Mutating a minibinder against thiamine-phosphate synthase ThiN

The target is thiamine-phosphate synthase ThiN from Nitrosopumilales.

Target sequence: MPEVQTNFVFSKFNPKSTKDVVGITGRIIKLGKIVQIVGDFEYGGSQHVASAIIAINKKFPTIRSAVNIKYNLKILKKFQSKGFRISNYDRTKEPASTKNKENFSILWGVNKAIQNFSLAPDVIFHRGSFGKEPMIIVFGEEPDKVVDKISKLF

Starting binder sequence: FNALARFYRKNNGNFPYPIINLGEPAEEEDRRQLRRLQEEYGEEEGEELFERILEREAEELEEDIRTGRR

Backbone model:
């Protein structure tokens, strides 16, 4: 099984900065049939996913957990077929002032993706630009809820 | 602020398997689709068609989002 670069985070109530967000910062490895996380919990880790939580939490205060997964259209189609709320943002339309500051880019993008939603999206994605990798982020109220949403795809 | 630590301990130190396993099946299906197109149309033309199909499907999803259907 190839390694998957995954960042899984959970924030304090009303987070103000990435220091209010705890995440898993290690690697995921396969040991035979067992999948194990090699790493630890740390505040301030996984800054891109943590920034996404900070942005969405301002509009939807109950959303405090998120995980990113590698972009794949088939994954998005599965979320869509299960009735999840999906939004996106287009990094090619990102203001020049944010392009060199990845955390600020995530704040802009998430704010753009949620501006027309009255209920929090379950999933936000973007297809990347300027060599920036595409990403899928799944949101929930807490880690268990995030896992539950993903589990429905199986 | 021990909720994520509690979640990790609840899963016995293991990352939730569905999250990890999600990417591999999707990538395998992509490889199968690409291989089929290359077998039918040739290596270069099959790859170009595969990429166009993915782009069209992505545009359809984004249109669904814009029109409020998802």
């Amino acid at each position: 099984m190839p390694e998957v670069q995954t960042n899984f985070v959970f924030s304090k109530f009303n987070p103000k900065s990435t220091k209010d967000v705890v995440g898993i910062t290690g690697r995921i490895i396969k040991l035979g049939k067992i999948v194990q996380i090699v790493g630890d919990f740390e505040y301030g880790g996984s800054q891109h996913v943590a920034s996404a939580i900070i942005a969405i939490n301002k509009k939807f205060p109950t959303i405090r957990s998120a995980v990113n997964i590698k972009y794949n259209l088939k994954i998005l189609k599965k979320f869509q077929s299960k009735g999840f709320r999906i939004s996106n943002y287009d990094r090619t339309k990102e203001p020049a002032s944010t392009k060199n500051k990845e955390n600020f880019s995530i704040l802009w993008g998430v704010n753009k993706a949620i501006q027309n939603f009255s209920l929090a999206p379950d999933v936000i994605f973007h297809r990347g630009s300027f060599g920036k990798e595409p990403m899928i982020i799944v949101f929930g109220e807490e880690p268990d809820k995030v896992v539950d949403k993903i589990s429905k795809l199986f | 602020f021990n909720a994520l630590a509690r979640f990790y301990r609840k899963n016995n130190g293991n990352f939730p398997y569905p999250i990890i396993n999600l990417g591999e099946p999707a990538e395998e299906e992509d490889r199968r689709q690409l291989r089929r197109l290359q077998e039918e149309y040739g290596e270069e033309e099959g790859e170009e068609l595969f990429e166009r199909i993915l782009e069209r499907e992505a545009e359809e999803l984004e249109e669904d989002i814009r029109t409020g259907r998802r």

Every structure and binding outcome here comes from computed models of the complex, not from measurement.

Round 1. Binder D30, in helix 2, forms a hydrogen bond with target N72 and a salt bridge with target K74. Binder D64, in helix 3, hydrogen-bonds to target Q80. Say we engineer in D30A/D64S: gain, loss, or no real change in binding?

Prediction: Loss. The binder can no longer be placed reliably on the target. Losing the aspartates' polar contacts is a plausible cause, but neither mutation can be singled out. The starting design remains the current lead.

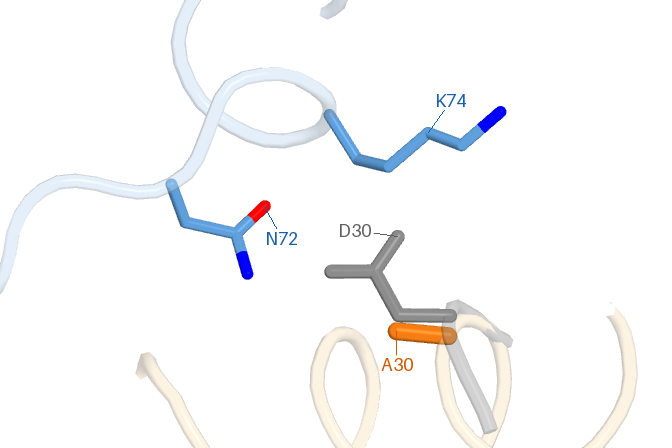
D30A beside target N72 and K74, with the old side chain in gray, the new one in orange and target residues in blue. These views use one predicted model apiece and draw its polar contacts as dashes; the discussion ignores those that don't recur across predictions.

Round 2. Binder E60, in helix 3, has no consistent contact with the target. Is E60V something I'd regret ordering, binding-wise?

Prediction: Not really; binding is about the same. Valine finds no lasting partner either, though a few contacts shift elsewhere. The mutation is not kept.

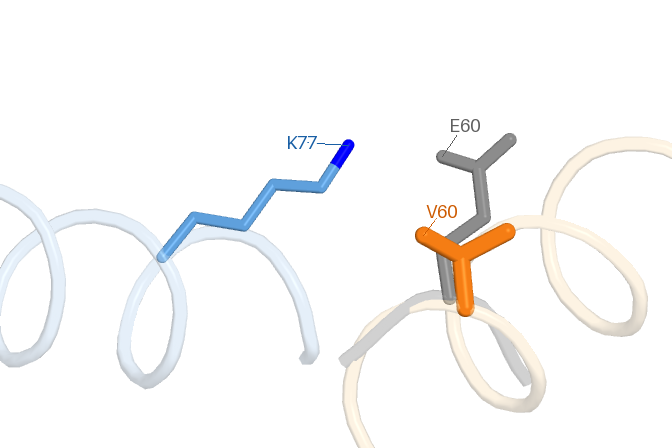
E60V with target K77.

Round 3. D30I swaps the binder aspartate that pairs with target N72 and K74 for a branched hydrophobic residue. Is binding lower or higher afterward?

Prediction: Lower. The binder's placement becomes uncertain. Changing D30 alone is enough to hurt, probably because isoleucine offers neither a charge nor a hydrogen-bonding side chain.

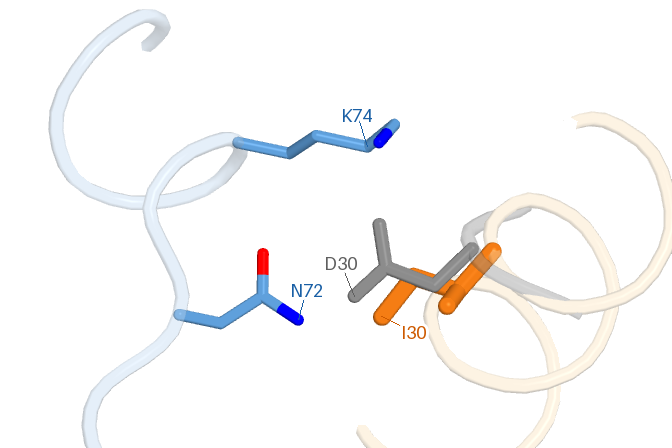
D30I overlaid on the earlier design's pose, beside target N72 and K74.

Round 4. Binder A5, in helix 1, rests against target F41. If we make A5L, does binding gain, lose or hold steady?

Prediction: No real change. Despite its size, leucine makes no stable contact with the target, suggesting that this spot contributes little. The current lead stays.

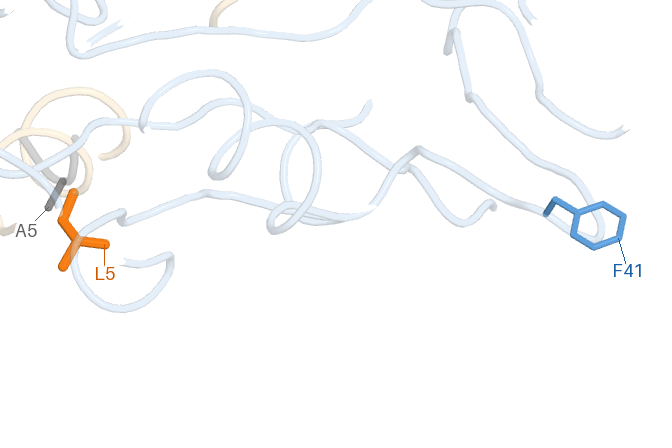
A5L with target F41.

Round 5. D30H puts a polar ring where the binder's aspartate meets target N72 and K74. Would I regret ordering it?

Prediction: Probably; binding gets worse. No trustworthy arrangement of the complex emerges. Histidine can hydrogen-bond, but it is bulkier and lacks the negative charge, so polarity alone seems insufficient.

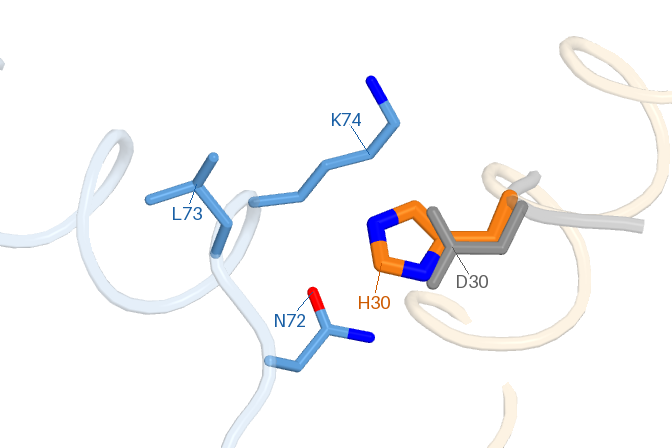
D30H with target N72, L73 and K74.

Round 6. Binder L4, in helix 1, nestles among target V9, F10, V22, G23, F41 and P143. Is binding lower or higher after L4G?

Prediction: Neither; essentially the same. Glycine only grazes target F10, V22 and F41, and the contacts don't explain why losing so much packing costs so little. The current lead keeps L4.

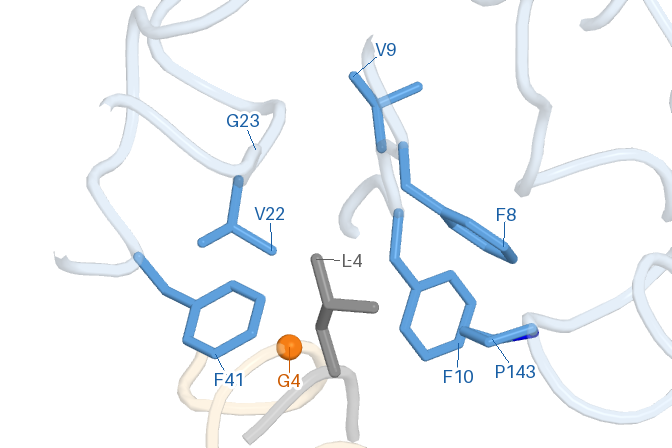
L4G among target V9, F10, V22, G23, F41 and P143.

Round 7. Binder L61, in helix 3, sits against target L76, Q80 and F125. Suppose we introduce L61Y: gain, loss, or no real change?

Prediction: Loss. The modelled complex is too uncertain to read contacts from. Tyrosine's rigid ring and hydroxyl may fit poorly in a largely nonpolar spot that accommodates leucine.

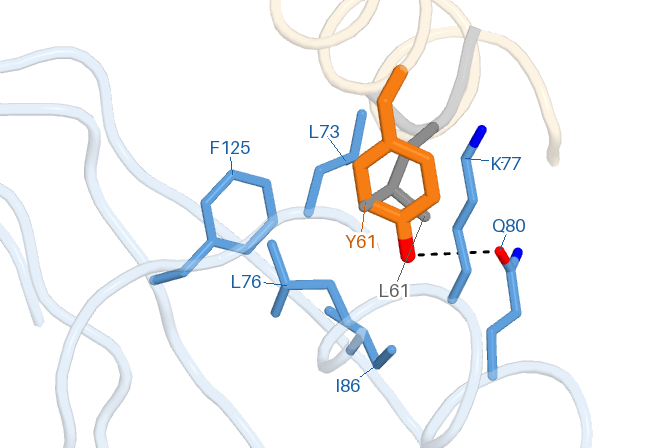
L61Y with target residues including L76, Q80 and F125.

Round 8. Binder P18, early in helix 2, touches target F154. Is P18L an order I'd regret?

Prediction: No, it improves binding. Leucine reaches target S151 as well as F154, and binder Y17 gains a hydrogen bond to the backbone of target V35, among other shifts. The longer side chain may help, as may lifting proline's constraint on the backbone. This variant becomes the current lead.

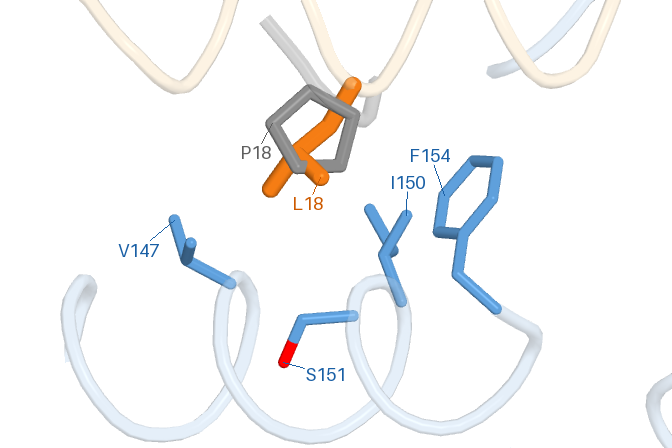
P18L with target V147, I150, S151 and F154.

Round 9. In the current lead, binder D30 still bonds to target N72 and K74. Does D30W leave binding lower or higher?

Prediction: Much lower. The binder has no dependable docked position. Small, branched, polar and aromatic replacements have all accompanied losses, which points to the missing aspartate as the common cause. Tryptophan's bulk may add to the damage.

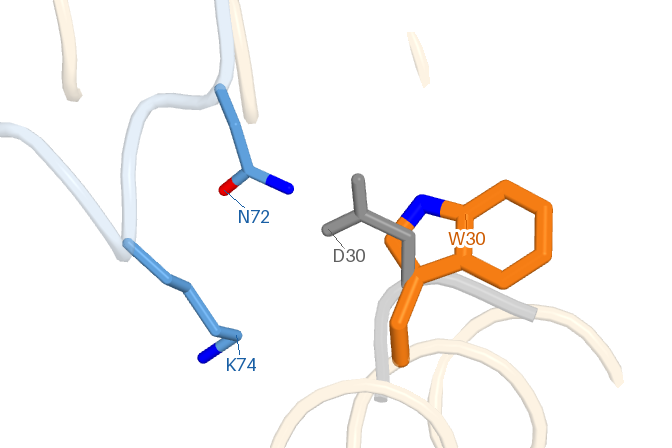
D30W with target N72 and K74.

Round 10. Binder P25, within helix 2, makes no regular contact with the target. Say we build in P25V: gain, loss, or no real change?

Prediction: Gain. Valine merely brushes target K78 and F154, but binder E29, a turn away, gains a salt bridge to target K78. The benefit may be indirect, since replacing proline restores a backbone hydrogen-bond donor in the helix. The current lead is now P18L/P25V.

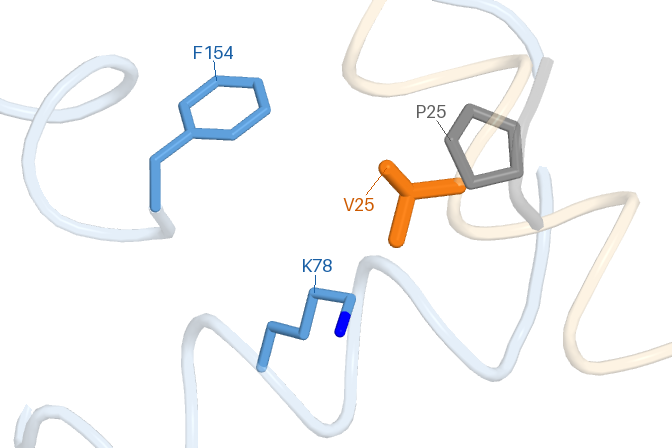
P25V with target K78 and F154.

Round 11. Binder F1, in the opening loop, lies against target S11, K12 and Y43, while binder N21, in helix 2, touches target F154. Would I be sorry to order F1E/N21A?

Prediction: No, binding improves greatly. Binder E1 has no settled contact, but its neighbor N2 now meets target V22 and F41 and hydrogen-bonds to the F41 backbone. Binder A21 keeps the contact with target F154. A repositioned loop, alanine's preference for helices, or both could be responsible. Both mutations join the current lead.

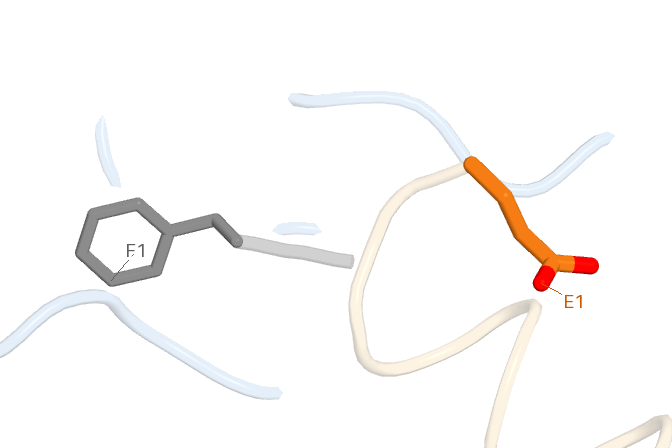
F1E with the old binder overlaid on the new pose and no target residue near enough to draw.

Round 12. Binder P16, near the start of helix 2, leans on target I28 and I37. Is binding lower or higher with P16F?

Prediction: Lower. Phenylalanine keeps both partners and adds target T6 and I24, but binder F15 loses target I37, and binder Y17 loses target I34. The ring may be crowding its neighbors out of place, so extra contacts at one position need not pay off.

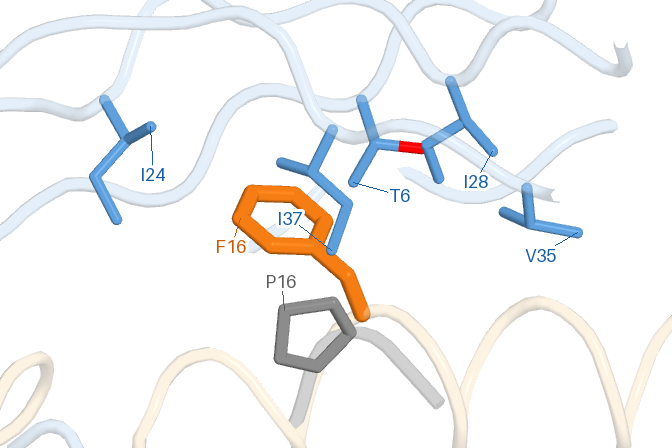
P16F with target T6, I24, I28, V35 and I37.

Round 13. Binder F15, in helix 2, presses against target F8 and I37, while binder E59, in helix 3, just skims target R127. Say we make F15L/E59Y: gain, loss, or little difference?

Prediction: Loss. Leucine keeps target F8 but trades I37 for V147, and tyrosine finds no regular partner. Binder N2 also loses its hold on target F41. The missing aromatic ring at position 15 is a reasonable suspect, though the two effects cannot be separated.

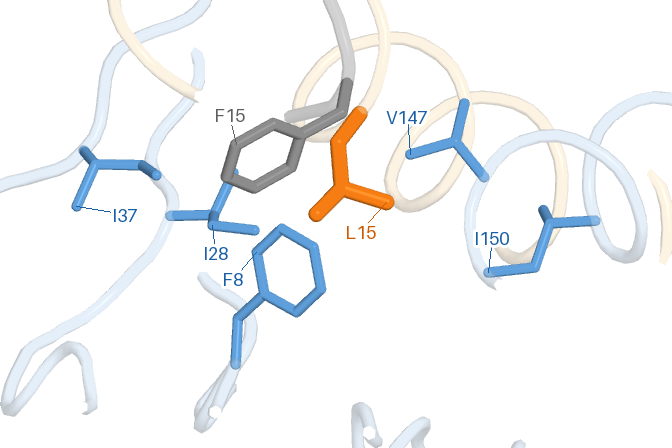
F15L with target F8, I28, I37, V147 and I150.

Round 14. Binder N2 touches target V22 and F41 and hydrogen-bonds to the latter's backbone. Binder E29 lies against target K74 and forms a salt bridge with target K78. Is N2D/E29K something I'd regret ordering?

Prediction: Probably; binding gets far worse. Binder D2 disengages, and helix 1 loses some packing. Binder K29 still touches target K74, but the salt bridge is gone. A new charge beside a hydrophobic patch could hurt, and so could a lysine facing two target lysines.

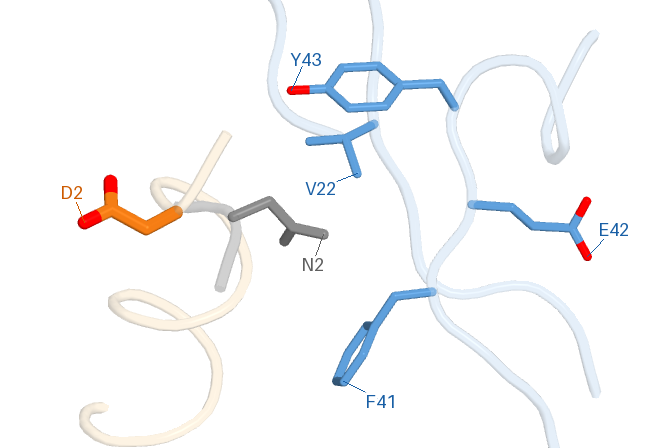
N2D with target V22, F41, E42 and Y43.

Round 15. Binder L4 now contacts target F8, V9, F10, V22, G23, F41 and P143. Does binding go down or up after L4M?

Prediction: Neither; essentially the same. Methionine, also hydrophobic, retains all but target V9 and G23. As with glycine, the position looks more tolerant than its surroundings suggest. L4 stays.

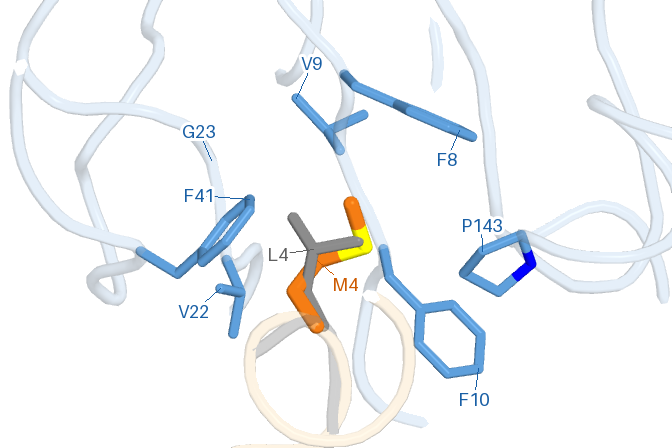
L4M among target residues including F8, F10, V22, F41 and P143.

Round 16. Binder Y17, in helix 2, lies along target I34 and V35 and hydrogen-bonds to the V35 backbone. Binder L61 touches target L76 and F125. If we engineer Y17W/L61E, is it a gain, a loss, or no real change?

Prediction: A large loss. Tryptophan still touches target V35 but gives up I34 and the hydrogen bond. Glutamate keeps target L76 and hydrogen-bonds to target Q80, but loses F125. Either change could be costly, and a new salt bridge from binder E57 to target K77 apparently fails to compensate.

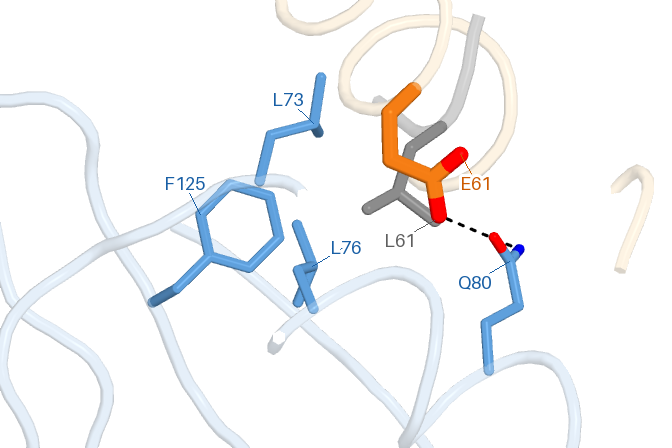
L61E with target L73, L76, Q80 and F125.

Round 17. F15Y adds a hydroxyl to the binder ring that meets target F8 and I37. Would I regret this order?

Prediction: Probably; binding gets worse. Tyrosine keeps both contacts and adds target V147, so the contacts alone don't explain the drop. Placing a hydroxyl in nonpolar surroundings may carry a cost.

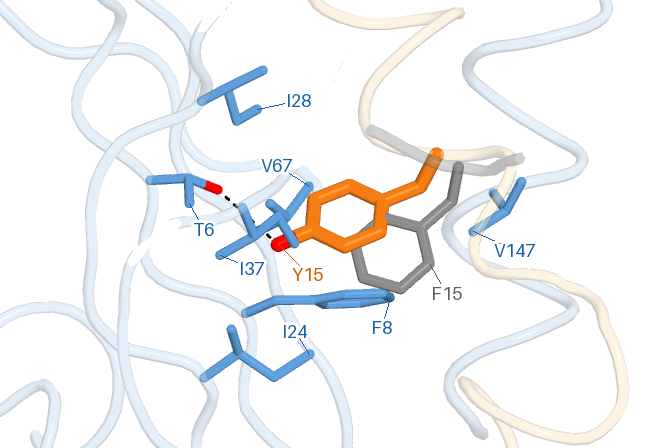
F15Y with target residues including F8, I37 and V147.

Round 18. Binder R70, at the C-terminus, rests on target F117. Is binding lower or higher after R70Q?

Prediction: Neither; essentially the same. Glutamine instead touches target I86 and hydrogen-bonds to its backbone, apparently an even trade. The mutation is not kept.

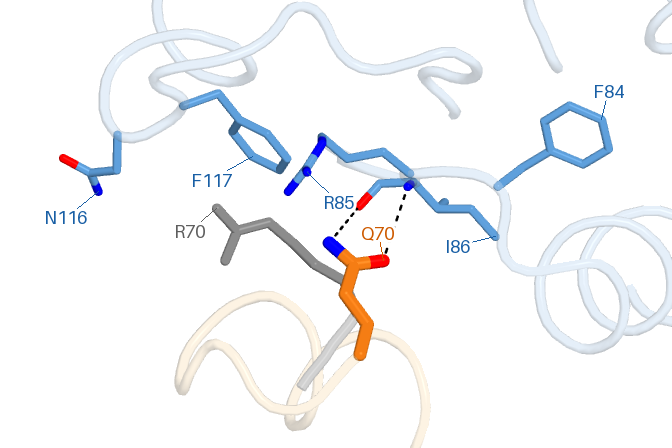
R70Q with target F84, R85, I86, N116 and F117.

The best design overall is the lead from round 11, F1E/P18L/N21A/P25V. It is predicted to bind far better than the start, and its interface is modelled with confidence.

Final binder sequence: ENALARFYRKNNGNFPYLIIALGEVAEEEDRRQLRRLQEEYGEEEGEELFERILEREAEELEEDIRTGRR

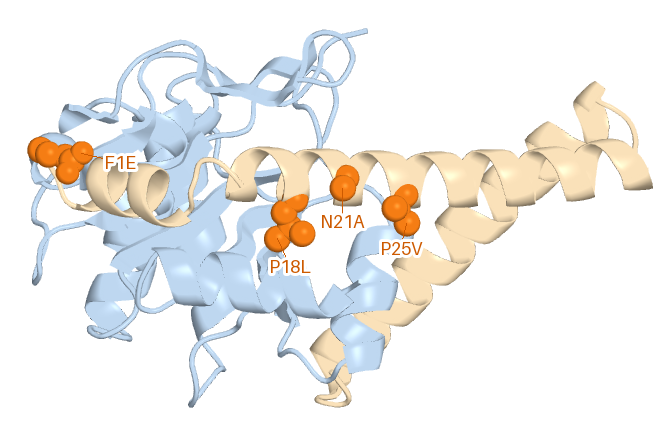
The final complex, with the target in pale blue, the binder in pale orange and side chains that differ from the start as orange spheres.

So what does ThiN want from a binder? The predictions most consistently favor aspartate at binder position 30, facing target N72 and K74. More acidic residues complement the target's positive charges: binder E24, E27 and E29 pair with target K30, K70 and K78 respectively, and binder E55 and E62 with target R127, though none of these glutamates is tested alone.

For packing, the predictions favor phenylalanine at binder position 15 against target F8 and I37, compact proline at 16, and leucine at 18 against target I150, S151 and F154. They also favor leucine at 61, against target L76 and F125, and valine over proline at 25. Binder E1, N2, Y17 and A21 look worth keeping, with N2 and Y17 hydrogen-bonding to the target's backbone, but that evidence comes from paired mutations.

Binder positions 4, 5, 60 and 70 accept the substitutions tried with no predicted gain. The models argue against replacing D30, putting a large ring at 16 or 61, or adding a hydroxyl at 15. More tentatively, they disfavor a positive charge at 29 and a negative one at 2 or 61.